Designing a minibinder for a bacterial YCII-related protein

The target is a bacterial YCII-related domain-containing protein, or possibly one domain of it. The site considered here combines a helical stretch with a nearby patch of strand and loop.

Target sequence: MKTVVIGESSGASMETIMSIYPRHKAVLDKYIESGEVIGVGPFADRGNMAIFKTRAAAEQFVKEDPFILEGMVKSFVIRDWMDEMLPG

Starting minibinder, 78 residues: PSRRLRELLAEMRRLAREIARKVKERAGEATPAQLKEYVRLKDTFDFALDYLENNISDTEREAEAAVRFGRKAIRIIG

Structure prediction before any mutation:
């Protein structure tokens, strides 16, 4: 099982996003180093997704991420994903 | 995307390459504090380019703001 955070963009300016990005990266790097985050990135059209090994890590992350706390992410949902990693 | 947006994205790609080149050129003579600042500028601009390319509904104004940031980053790095 994985836990997915799916975020909706607020339409914040690129200037604002770029000013906050170094702090966002610093928070994200903690989860990368611990191995708790598995993948992150924007969707091709809009919004973003982060995949965590546990729900606890996802819930902690949303409390710390400057993009969420400062409104770059308008809203988010946390969903448990009963994943099956299939061979290629 | 519009012709204007395509041109701005092309300019951003050029700036990203130039920023990377200048960081590499300055790495050997930069203080640790300078190198950290140069890497932060590079990482921030690379994020903006990736974001705009993957969220192509963004406006031309967002790409223009990112281009201004990139040109300023080049001046800061030297």
């Amino acid at each position: 099982m994985k836990t997915v955070v799916i975020g909706e963009s607020s339409g914040a300016s690129m200037e604002t996003i770029m000013s906050i990005y170094p702090r966002h990266k610093a928070v994200l790097d903690k989860y990368i180093e611990s191995g708790e985050v598995i993948g992150v990135g924007p969707f091709a059209d809009r919004g973003n997704m982060a995949i965590f090994k546990t729900r606890a890590a996802a819930e902690q992350f949303v409390k710390e991420d400057p993009f969420i706390l400062e409104g770059m992410v308008k809203s988010f949902v946390i969903r448990d994903w009963m994943d099956e990693m299939l061979p290629g | 995307p519009s012709r204007r947006l395509r041109e701005l994205l092309a300019e951003m790609r050029r700036l990203a390459r130039e920023i990377a080149r200048k960081v590499k050129e300055r790495a050997g003579e930069a203080t640790p504090a300078q190198l950290k600042e140069y890497v932060r500028l590079k990482d921030t601009f690379d994020f903006a380019l990736d974001y705009l390319e993957n969220n192509i509904s963004d406006t031309e104004r967002e790409a223009e703001a990112a281009v201004r940031f990139g040109r300023k980053a080049i001046r800061i790095i030297g």

Nothing here is measured in a laboratory: structures and outcomes alike are computed. Each step makes one mutation in the binder and ranks the variant against the running best, which is initially the starting design.

1. What is the verdict on isoleucine in place of Phe47? Prediction: detrimental. This mutation in the binder's second helix trades an aromatic ring for a branched side chain. Neither version is placed reliably on the target, so contacts cannot explain the loss. Phe47 stays.

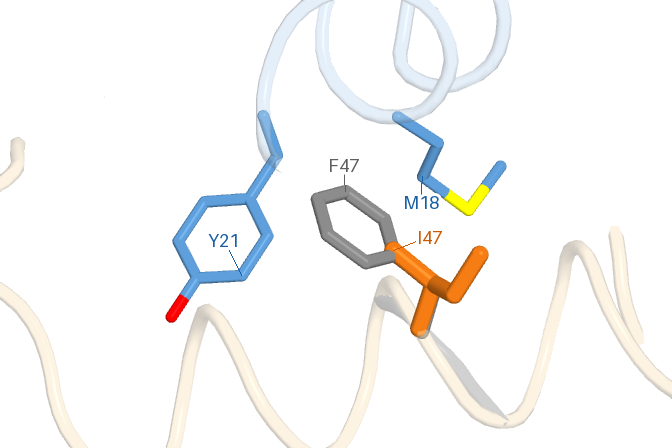
Isoleucine (orange) in place of Phe47 (gray), with target Met18 and Tyr21 (blue) and the old binder laid onto the new pose. Only one of the repeated predictions is pictured each time, with dashes for its possible hydrogen bonds; the text follows the consensus of the predictions, so the two can differ.

2. Which way does affinity move with methionine in place of Phe47? Prediction: downward. Again there is no trustworthy pose before or after. Since both isoleucine and methionine fall short, hydrophobic character alone seems insufficient here, and the starting design remains the running best.

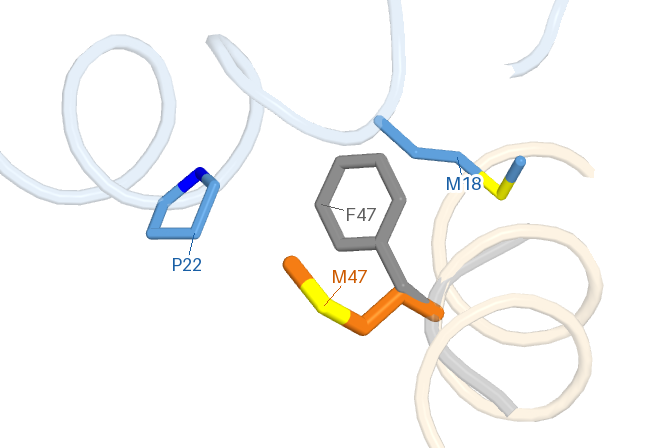
Methionine in place of Phe47, with target Met18 and Pro22 and the old binder laid onto the new pose.

3. Is binding stronger or weaker with aspartate in place of Ser57? Prediction: stronger. The binder, previously without a dependable pose, now has one in which this loop residue forms a salt bridge with target Arg46. Pairing opposite charges plausibly helps anchor the loop. Asp57 is carried forward.

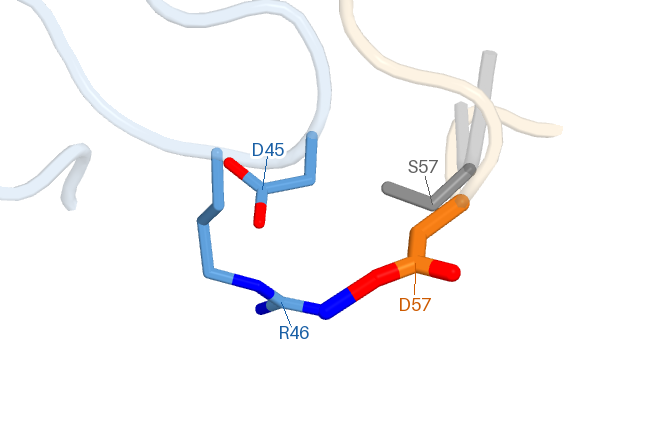
Aspartate in place of Ser57, with target Asp45 and Arg46.

4. With arginine in place of Ala65, does binding go down? Prediction: yes, sharply. Ala65, in the binder's third helix, rests against target Glu15, while the arginine variant cannot be placed with confidence. A positive charge near glutamate looks attractive, but the long side chain probably lacks room. Ala65 stays.

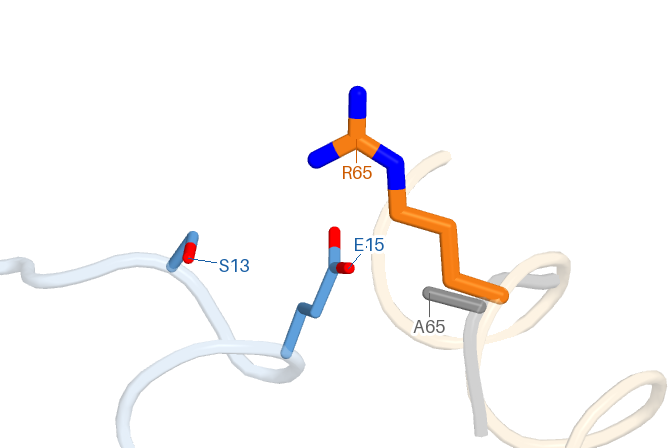
Arginine in place of Ala65, with target Ser13 and Glu15.

5. What is the verdict on tryptophan in place of Ala66? Prediction: highly detrimental. This third-helix alanine only grazes target Met14 and Met18, which might suggest a gap to fill. With tryptophan the pose becomes uncertain, so any gap is probably too small for its double ring. Ala66 is retained.

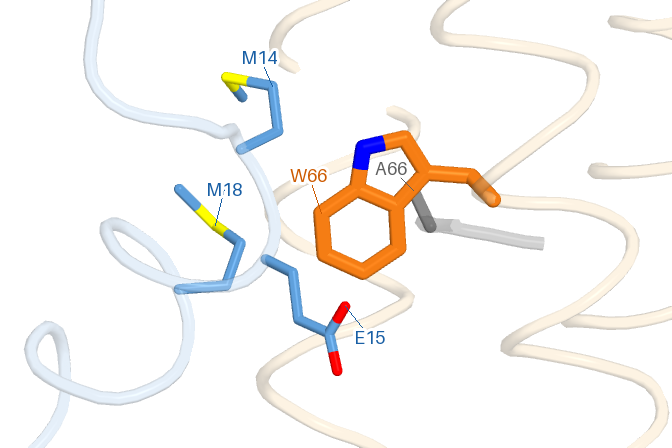
Tryptophan in place of Ala66, with target Met14, Glu15 and Met18.

6. Which way does affinity move with aspartate in place of Arg40? Prediction: upward, by a large margin. The second-helix arginine has no consistent partner on the target, whereas aspartate sits against target Pro22. Binder Ile56 also gains packing with target Ala44, while binder Phe47 loses its contact with target Phe67. The shorter, negative side chain may suit a target helix that carries Lys25, though no salt bridge appears. Asp40 joins the running best.

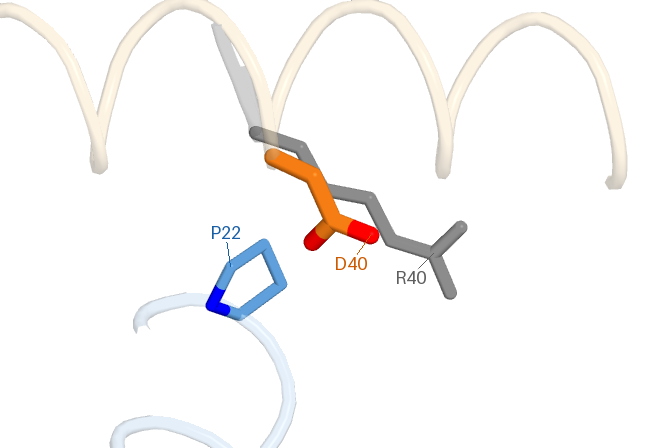
Aspartate in place of Arg40, with target Pro22.

7. Is binding stronger or weaker with arginine in place of Asp57? Prediction: weaker. In the running best, Asp57 now only brushes target Ala44, Asp45 and Arg46, and arginine brushes Asp45 alone. Binder Ile56 loses its packing with target Ala44, and target Glu15 loses both its packing with binder Ala65 and its salt bridge with binder Arg68. Repulsion from Arg46 may shift the binder. Asp57 stays.

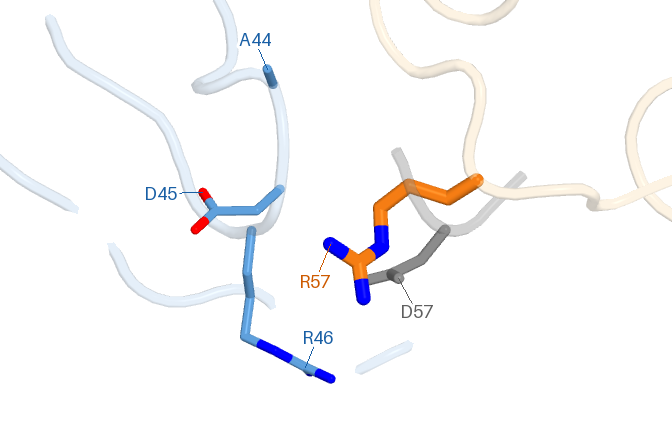
Arginine in place of Asp57, with target Ala44, Asp45 and Arg46.

8. With leucine in place of Asn55, does binding go down? Prediction: no, it goes up. The loop asparagine hardly reaches target Ala44, but leucine nestles against both Ala44 and Arg46. Binder Glu62 gains a salt bridge to that arginine, although binder Leu52 stops packing against target Met14. Leucine probably suits alanine's methyl group and arginine's hydrocarbon stem. Leu55 is carried forward.

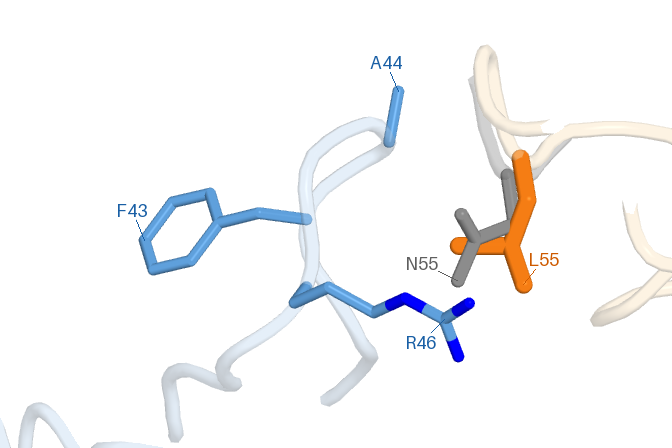
Leucine in place of Asn55, with target Phe43, Ala44 and Arg46.

9. What is the verdict on leucine in place of Asp43? Prediction: highly detrimental. Asp43, in the second helix, makes only light contact with target Tyr21 and Lys25, yet the leucine variant has no reliable pose. Attraction to the lysine may matter even without close contact. Asp43 is kept.

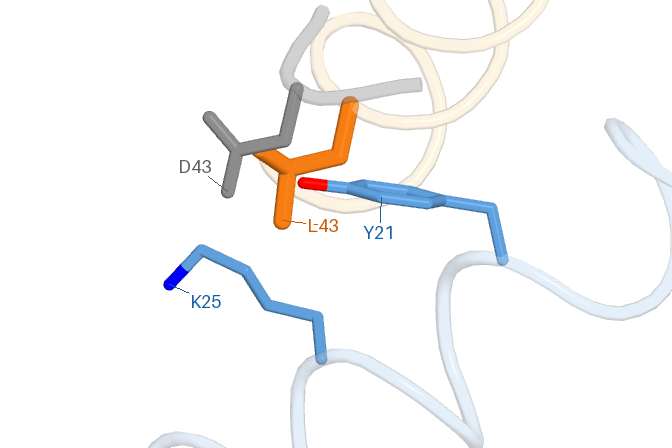
Leucine in place of Asp43, laid onto the earlier design's pose, with target Tyr21 and Lys25.

10. Which way does affinity move with glutamine in place of Leu55? Prediction: it stays about level. Glutamine keeps the packing against target Ala44, gives up that against target Arg46, and hydrogen-bonds to the backbone of target Phe43. The new polar contact may offset the lost packing. The running best keeps Leu55.

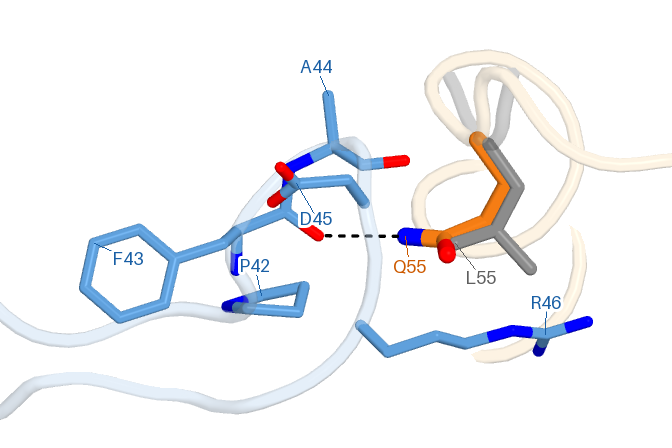
Glutamine in place of Leu55, with target Pro42, Phe43, Ala44, Asp45 and Arg46.

11. Is binding stronger or weaker with valine in place of Asn54? Prediction: weaker. At the end of the second helix, asparagine skims target Ala44. Valine skims target Pro42 as well, and binder Leu52 regains target Met14. These contacts do not explain the loss, though valine's branched shape may fit a helix end poorly. Asn54 stays.

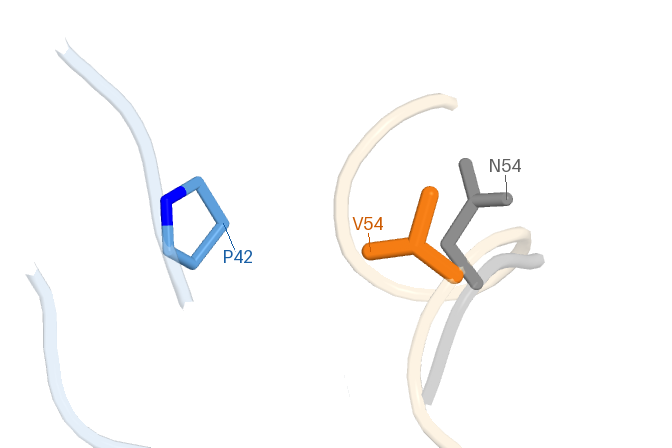
Valine in place of Asn54, with target Pro42.

12. With isoleucine in place of Ala66, does binding go down? Prediction: yes, steeply. Ala66 by now lies snugly against target Met18. Isoleucine reaches target Met14 too, but binder Leu55 loses its packing with target Ala44. As with tryptophan, extra bulk may keep the binder from seating properly. Ala66 remains.

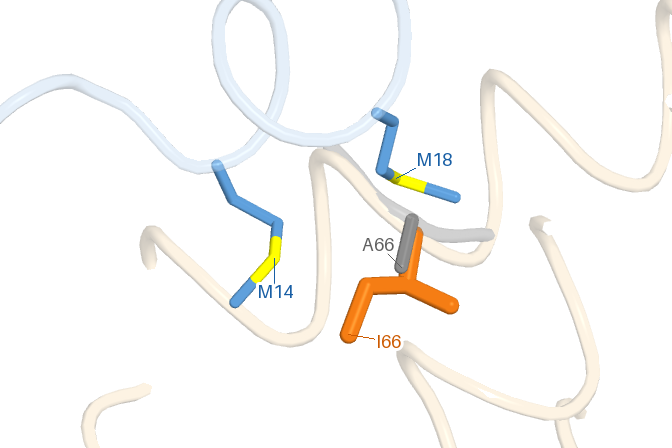
Isoleucine in place of Ala66, with target Met14 and Met18.

13. What is the verdict on methionine in place of Phe45? Prediction: neutral. Either side chain at this second-helix position only grazes target Met18, suggesting a peripheral role. Binder Leu52 regains contact with target Met14 without evident benefit, and Phe45 is kept.

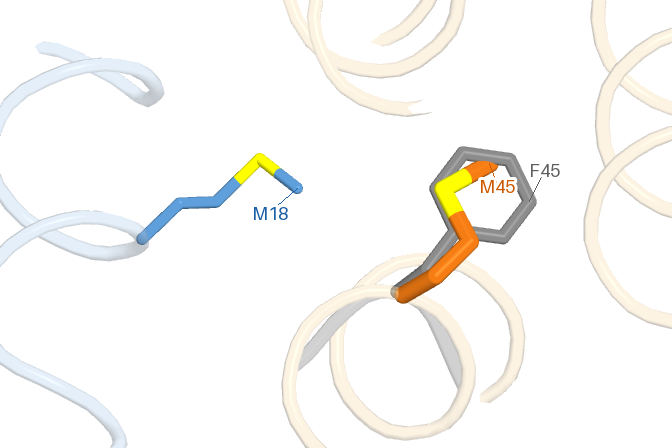
Methionine in place of Phe45, with target Met18.

14. Which way does affinity move with lysine in place of Ala65? Prediction: downward. Alanine's packing against target Glu15 gives way to glancing contacts with target Ser13, Glu15 and Met18. Target Met14 gains packing from binder Leu52 and a hydrogen bond between its backbone and binder Glu62. However, the salt bridges from binder Glu62 to target Arg46 and from binder Arg68 to target Glu15 disappear. Like arginine, lysine seems too long here, and Ala65 stays.

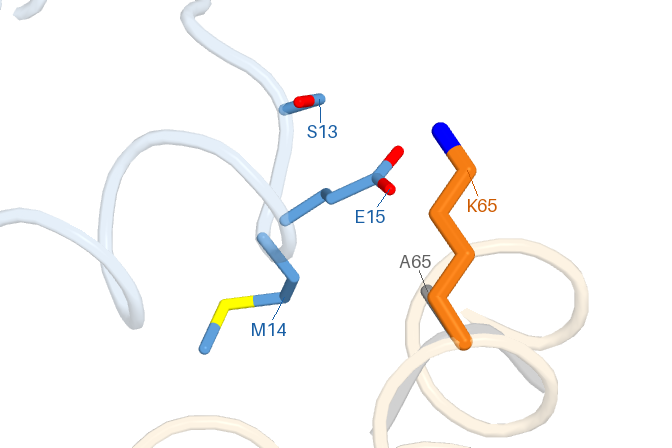
Lysine in place of Ala65, with target Ser13, Met14 and Glu15.

15. Is binding stronger or weaker with tyrosine in place of Phe47? Prediction: much weaker. Phe47 now leans on target Tyr21, and adding just a hydroxyl leaves the binder without a credible pose. Together with isoleucine and methionine, this suggests a spot that fits a plain, nonpolar ring. Phe47 is retained.

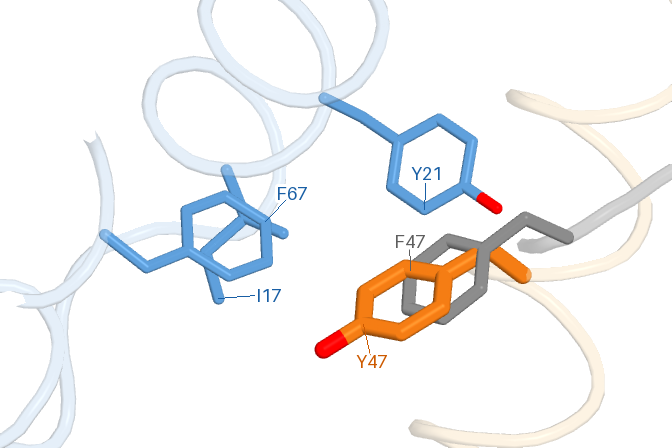
Tyrosine in place of Phe47, with target Ile17, Tyr21 and Phe67.

16. With alanine in place of Asp58, does binding go down? Prediction: no, it goes up. This loop aspartate has no lasting target contact, and alanine only brushes target Arg46. Next door, binder Asp57 gains a backbone hydrogen bond to Arg46. Binder Leu52 recovers target Met14, while binder Leu55 loses target Ala44. The benefit may come from the loop settling differently. Ala58 is carried forward.

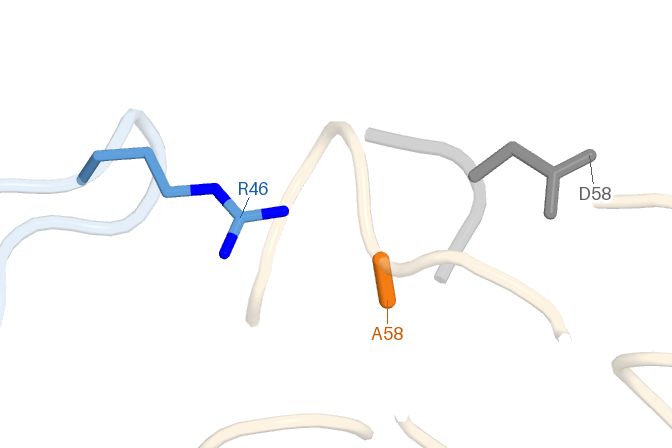
Alanine in place of Asp58, with target Arg46.

17. What is the verdict on methionine in place of Phe45, now that Ala58 is present? Prediction: neutral again. Both side chains still make only faint contact with target Met18, which fits a position at the edge of the interface. The running best is unchanged.

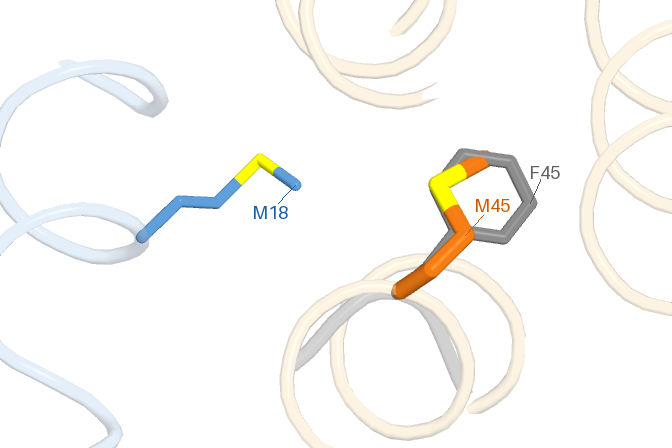
Methionine in place of Phe45, shown with target Met18.

18. Which way does affinity move with glutamine in place of Phe69? Prediction: far downward. This third-helix ring presses against target Met18, and with glutamine the binder's placement becomes uncertain. Aromatic rings pair well with methionine, and a polar amide is probably a poor substitute. Phe69 stays.

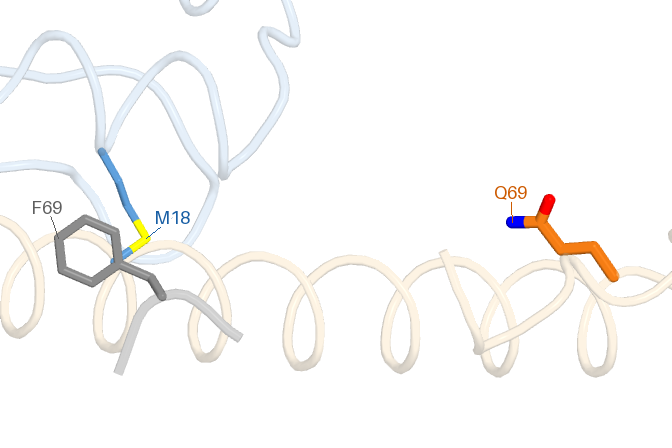
Glutamine in place of Phe69, laid onto the earlier design's pose, with target Met18.

The best design overall is the variant from step 16, predicted to bind far better than the start. It carries aspartate in place of Arg40, leucine in place of Asn55, aspartate in place of Ser57 and alanine in place of Asp58.

Final sequence: PSRRLRELLAEMRRLAREIARKVKERAGEATPAQLKEYVDLKDTFDFALDYLENLIDATEREAEAAVRFGRKAIRIIG

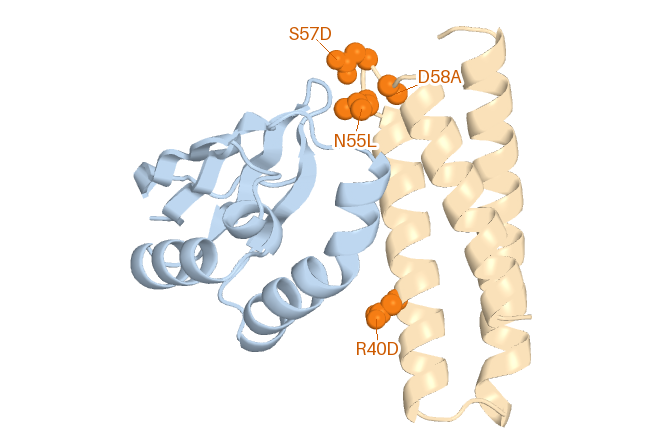
The whole final complex, with the target pale blue, the binder pale orange and the side chains that differ from the start as orange spheres.

What does this target want from a binder? The predictions favor nonpolar cover for its helical stretch. Binder Phe47 meets target Ile17 and Tyr21, while binder Thr44, Ala48, Ala66 and Phe69 surround target Met18. Binder Tyr51 and Leu52 cover target Met14. Of these, only positions 47, 66 and 69 are varied, and they favor phenylalanine, alanine and phenylalanine, respectively. Alanine is also preferred at binder position 65, against target Glu15.

Around that core, the predictions favor complementary charge. Binder Asp40 and Asp43 lie against target Pro22 and Lys25, binder Asp57 and Glu62 pair with target Arg46, and binder Arg68 pairs with target Glu15. In the binder's loop, Ile56 forms a backbone-to-backbone hydrogen bond with target Ala44, position 55 accepts leucine or glutamine, and position 58 prefers alanine to aspartate.

On the binder, the predictions argue against bulk at 65 or 66, arginine at 40 or 57, leucine at 43, valine at 54 and added polarity at 47 or 69.